Scientist: The target is a lipoyl-binding domain-containing protein from Acidobacteriota, possibly a single domain of it, and the starting design is an 84-residue minibinder.

Target: MAIEEGAIATILRVPKSGGIPTTKVRVVRWFKKEGSKVTQGEPVVELETDKVNYELDSPAAGILLKIVAAVDAEVPVGDPLGCIGRLGETLPEF

Starting design: SEEEIRRQLENYLEAFVDSNVKELVGASVEEAKRRFRENMEDFFQAVIEFAEGFPEEARRITDGLREREMERFEEKLAEAIRNQ

This is the structural model for those sequences.
Amino acid sequence: MAIEEGAIATILRVPKSGGIPTTKVRVVRWFKKEGSKVTQGEPVVELETDKVNYELDSPAAGILLKIVAAVDAEVPVGDPLGCIGRLGETLPEF
Amino acid sequence: SEEEIRRQLENYLEAFVDSNVKELVGASVEEAKRRFRENMEDFFQAVIEFAEGFPEEARRITDGLREREMERFEEKLAEAIRNQ
């Protein structure tokens, strides 16, 4: 395994939507399991607001190393949903 | 170093096994074992794919862990079932 020191994994966060007046979302389902490969732009989780559901795309390619927000969790805008990276990258604390 | 990579993988696998036990404890034991093996193989393949420059080392490390992690899953699954 080629793990580079000092690399920082990507935190997948609930995005702030300019068109949707919401403060938190509910996790409807994950399309990917912990430990699975994801590609950049691939939908990884479905989120529910009080108006609509939407799919959130992975911002990076790598491994979905951690699911922080389980199905049915209510997660504030800006808070972590999960972590995408490689083994050996610095993992953020949740 | 190879030792550090192995350590990080082993640390992650502990959480990976625990997460899978939590997810799979509601299934039959045979279904849980089958699904864990699938999840572990998918994960190991991704580890090898993202082992830039060192795919042979990653394959060797993951090959050496496969049976051990199945045993760990089975033990923790049995414990989880007893504690329900």

How does the binder sit?

Colleague: It uses two helices. On helix 1, Q8, L9 and Y12 meet target G88, L87 and L65, respectively. On helix 2, F43, A46 and F50 gather around target I63, N39 hydrogen-bonds to target K33, and E49 forms a salt bridge with target K37. Binder loop residue E52 pairs with target R86. These structures and all the outcomes are predictions, with no binding measurements behind them.

Scientist: What happens with Y12R/V47A?

Colleague: The pair is predicted to be strongly deleterious. In the parent, meaning the best design so far, Y12 rests against target L65 and hydrogen-bonds to its backbone, while V47 on helix 2 grazes target I63 and L87. The variant cannot be placed reliably. Adding charge and removing bulk near these nonpolar residues may hurt, but the two effects cannot be separated.

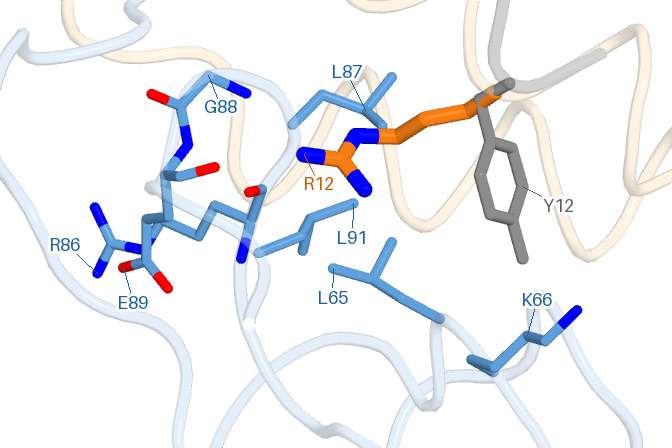
Y12R overlaid on the parent's pose near target L65, L87 and L91, with the old side chain gray, the new one orange and target residues blue. Each close-up shows one of several predicted models, with close polar atoms joined by dashes; the discussion ignores those that don't recur across predictions.

Scientist: And N39Q/F50A, on helix 2?

Colleague: This is also predicted to be strongly deleterious, and its placement is uncertain. Alanine removes the ring lying against target K37, G62, I63 and R86, while glutamine lengthens the side chain that bonds to target K33. Either replacement could be responsible.

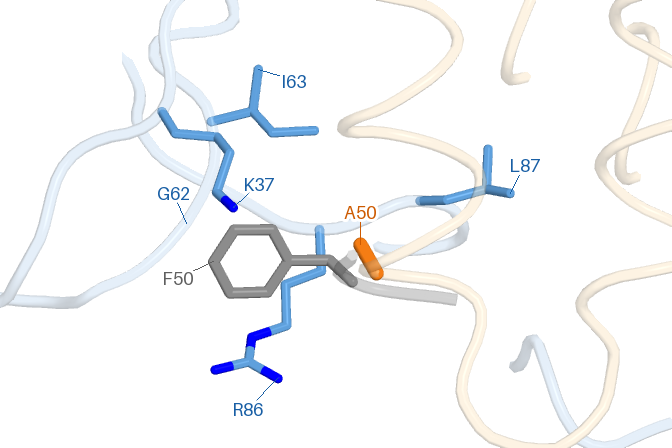
F50A beside target K37, G62, I63 and R86.

Scientist: What does D42H do?

Colleague: It is predicted to be neutral. Either residue at this helix 2 position only brushes target G35, so there may be little to lose. The binder shifts, and its Y12 trades the backbone bond to target L65 for contact with target L91.

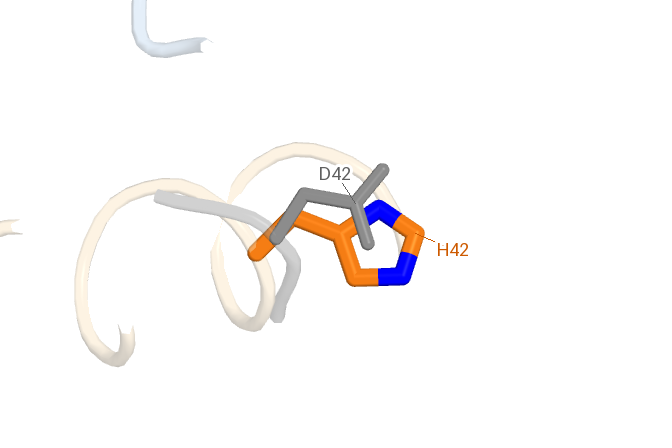
D42H, with no target residue near enough to be drawn.

Scientist: How about adding a hydroxyl with F43Y?

Colleague: The prediction is neutral. The ring stays against target G35 but leaves I63 for E34 and L65. As the binder moves, its I5 reaches target L87, its Q8 and Y12 reach target L91, and Y12 loses its backbone bond. The gains and losses may balance.

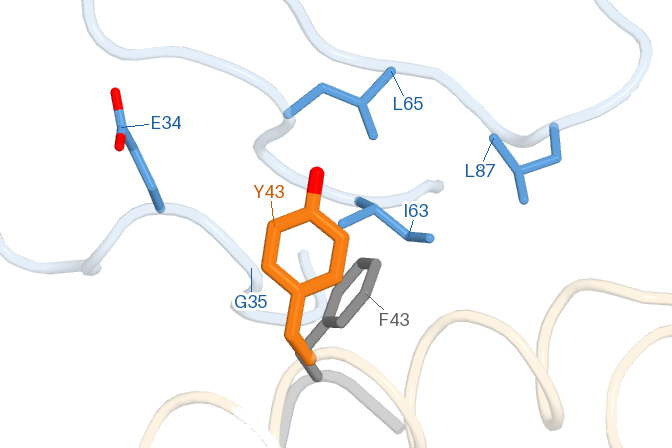
F43Y among target E34, G35, I63 and L65.

Scientist: And the same chemistry with F50Y?

Colleague: That too is predicted to be neutral. Tyrosine hydrogen-bonds to the backbone of target V38 and touches target A61 in place of I63. Binder Y12 again exchanges its bond for contact with target L91. An added hydrogen bond need not bring a net gain, since both partners must give up water to form it.

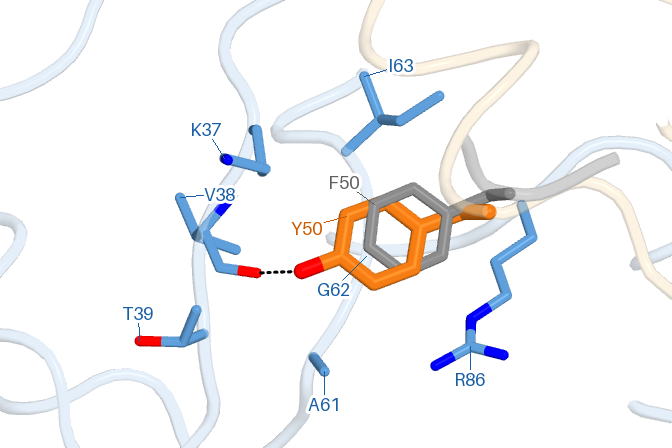
F50Y near target K37, V38, A61 and R86.

Scientist: What about Y12M?

Colleague: Methionine is predicted to be neutral. It cannot make tyrosine's bond to the backbone of target L65, but it still lies against that leucine and also reaches target L87. This suggests that nonpolar contact can suffice here.

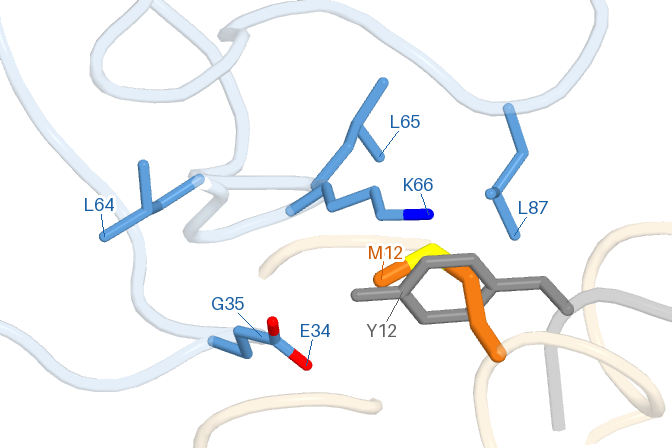
Y12M beside target L65 and L87.

Scientist: How does Q8W fare?

Colleague: It is predicted to be strongly beneficial, and this variant becomes the parent. Glutamine touches target G88 and bonds to its backbone. Tryptophan spreads across target L65, L87 and G88 and bonds to the backbone of E89, although binder L9 loses contact with target L87. The indole probably suits this patch because it covers the leucines while still offering a hydrogen-bond donor.

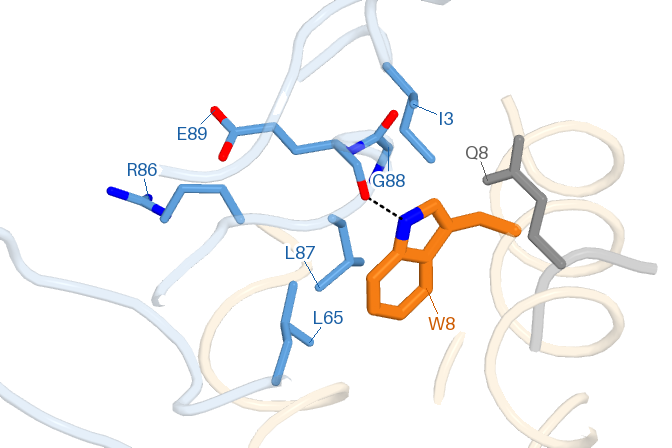
Q8W with target L65, L87, G88 and E89.

Scientist: With W8 in place, what does F50Y do?

Colleague: The predicted effect remains neutral. Tyrosine again gains the bond to the backbone of target V38 and gives up target I63, while binder I5 picks up target L87. The trade appears even in both backgrounds, and the parent keeps F50.

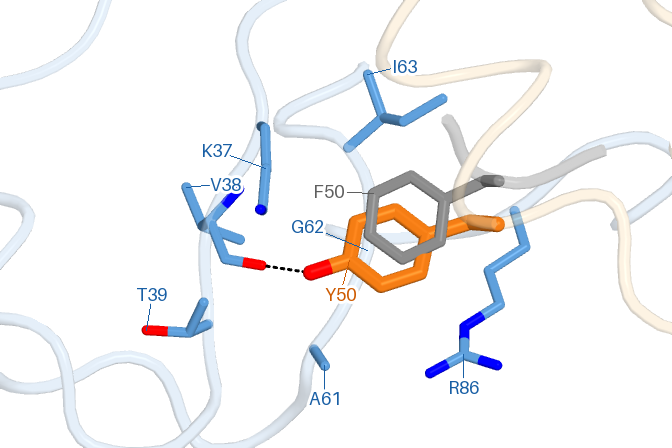
F50Y in the W8 background, near target V38, A61 and I63.

Scientist: What about F50L/F54I?

Colleague: Together they are predicted to be beneficial, and both carry forward. L50 retains target K37, G62 and I63, releases A61 and R86, and gains L87. In the binder's loop, F54 touches target M1, whereas I54 has no lasting partner. Binder Y12 gains target L91, and binder E52 loses its salt bridge to target R86. Leucine may fit the nonpolar surface better, but neither replacement can be credited alone.

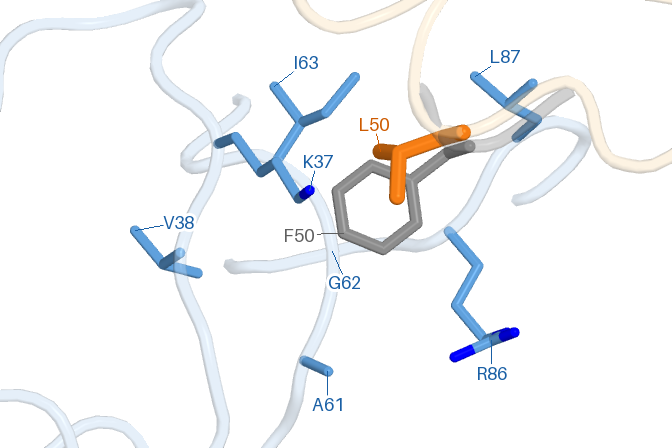
F50L among target K37, G62, I63 and L87.

Scientist: And E4L, early in helix 1?

Colleague: It is predicted to be neutral. Glutamate only skims target I3, and leucine only skims target E5. The position seems too peripheral for this change in chemistry to matter.

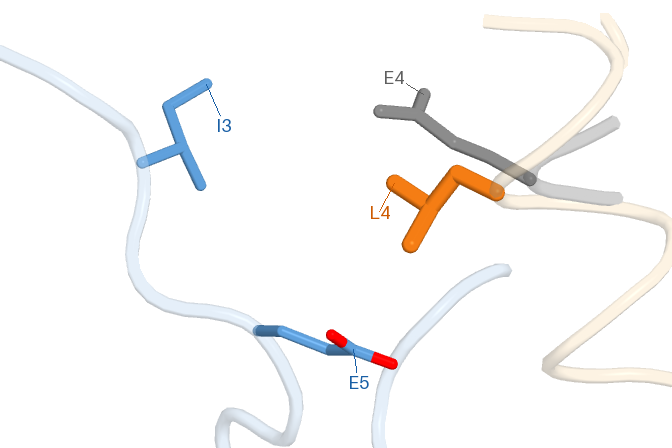
E4L near target I3 and E5.

Scientist: What comes of I5M/W8I, on the same helix?

Colleague: A strongly deleterious effect is predicted. M5 settles against target L87 and G88, where I5 hardly reaches L87. However, I8 touches only target G88 and T90, losing tryptophan's leucine contacts and backbone bond. The binder shifts: its Y12 bonds to the backbone of target R86 instead of L65, its S19 loses a bond to target K66, and its D42 stops leaning on target K33. Losing the indole is a plausible cause given Q8W, though M5 may contribute.

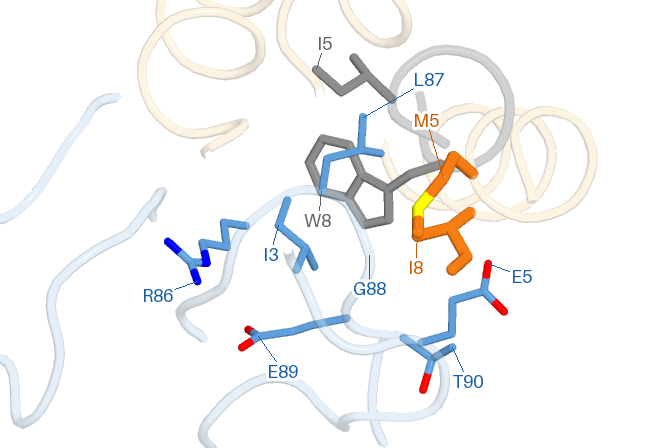
I5M/W8I near target L87, G88, E89 and T90.

Scientist: What does lengthening the acid with D42E do?

Colleague: This replacement is predicted to be neutral. In the current parent, D42 both rests against target K33 and forms a salt bridge with it. Glutamate keeps only the charge pairing, and its extra reach seems to add nothing.

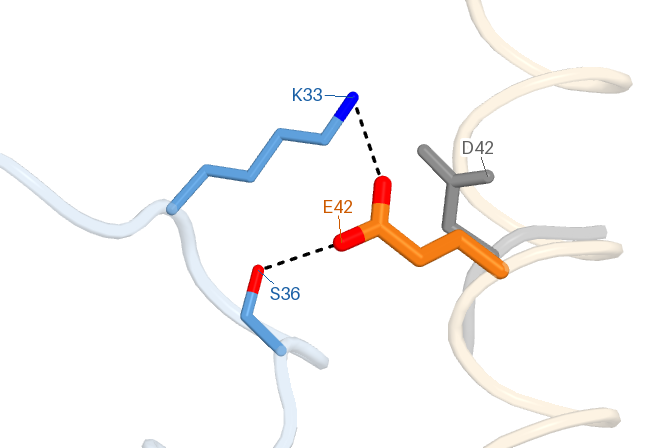
D42E beside target K33 and S36.

Scientist: And F43S?

Colleague: Serine is predicted to be strongly deleterious. It stays against target G35 and bonds to its backbone, but loses target I63. Binder Y12 also loses its bond to target L65 and contact with L91, and binder D42 sits less closely against target K33. Since tyrosine is tolerated in the starting design even without touching target I63, the likely need is for a bulky side chain that fills this space.

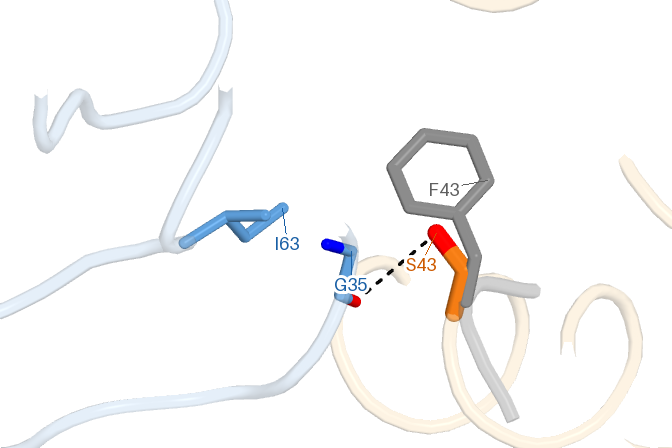
F43S beside target G35 and I63.

Scientist: How about A15Y, on helix 1?

Colleague: It is predicted to be beneficial and joins the parent. Alanine scarcely reaches target L91, whereas tyrosine lies against target E34, K66 and L91 and hydrogen-bonds to E34. A ring with a polar tip plausibly suits this mixed surface, enough to outweigh binder S19 losing its bond to target K66 and binder L50 losing target K37.

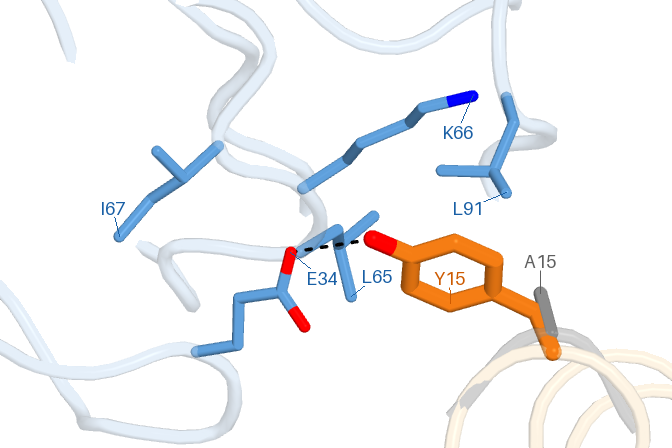
A15Y among target E34, K66 and L91.

Scientist: What happens with V47H?

Colleague: The prediction is deleterious. Valine now rests against target L87, and so does histidine. Binder Y12 and Y15 both lose target L91, and binder D42 loses its salt bridge, although binder I5 and L50 gain target L87 and K37, respectively. The larger, more polar ring may fit poorly here and disturb the surrounding interface.

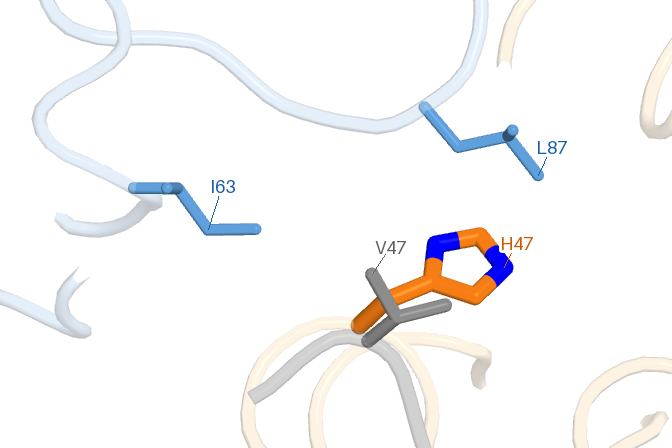
V47H beside target I63 and L87.

Scientist: And removing a charge with E49V?

Colleague: That is predicted to be neutral. The salt bridge to target K37 gives way to nonpolar contact with the same lysine, which binder L50 also regains. Lysine has a hydrocarbon stem as well as a charged tip, which may let it accept either partner.

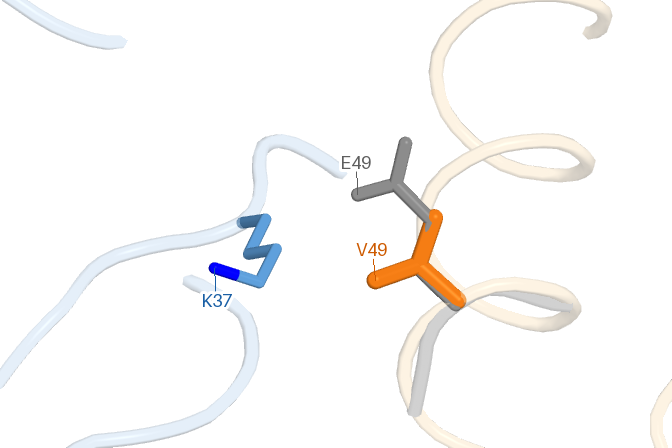
E49V next to target K37.

Scientist: What about E52A, in the loop?

Colleague: Alanine is predicted to be neutral. E52 lies against target M1, with a hydrogen bond between their backbones, while A52 makes only glancing contact. That attachment to the end of the target chain apparently contributes little.

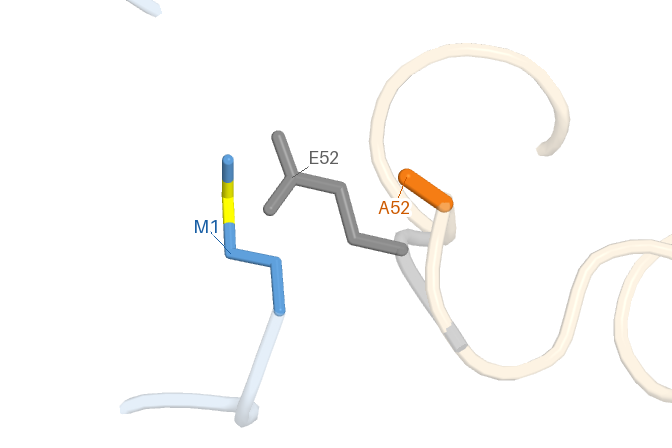
E52A next to target M1.

Scientist: Which design comes out best overall?

Colleague: The one carrying Q8W/A15Y/F50L/F54I. Together these are predicted to be strongly beneficial relative to the start, and the interface is modelled with confidence.

Final design: SEEEIRRWLENYLEYFVDSNVKELVGASVEEAKRRFRENMEDFFQAVIELAEGIPEEARRITDGLREREMERFEEKLAEAIRNQ

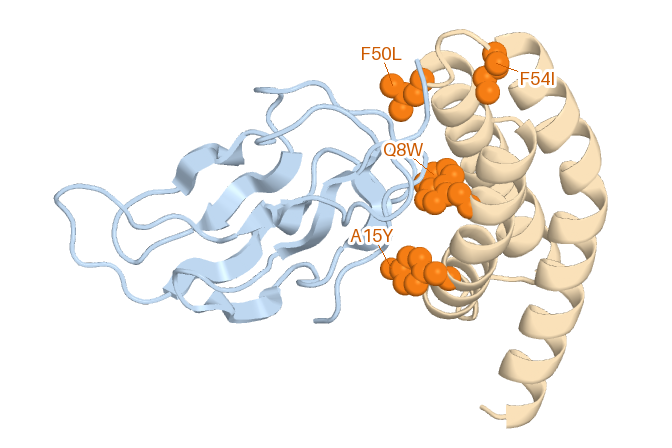
The whole final complex, with the target pale blue, the binder pale orange and side chains that differ from the start as orange spheres.

Scientist: So what does this target want from a binder?

Colleague: The predictions favor broad nonpolar coverage of target I63, L65, L87 and L91, with hydrogen bonds around it. On binder helix 1, that means tryptophan at 8, tyrosine at 15 reaching target E34, and a sizeable, largely nonpolar residue at 12, where methionine matches tyrosine in the starting design. On helix 2, they favor an aromatic ring at 43 and valine over histidine at 47. Position 50 appears to want a substantial hydrophobic side chain, with leucine favored when paired with isoleucine at 54.

The binder's acidic positions 4, 42, 49 and 52 each tolerate the replacements tried, without predicted gain. Avoid serine at 43 and histidine at 47. Be wary also of isoleucine at 8, arginine at 12 and alanine at 50, although the evidence against those comes only from paired replacements. Above all, the predictions favor hydrogen bonds that come with wider side-chain contact, as at binder positions 8 and 15, over those gained by giving it up.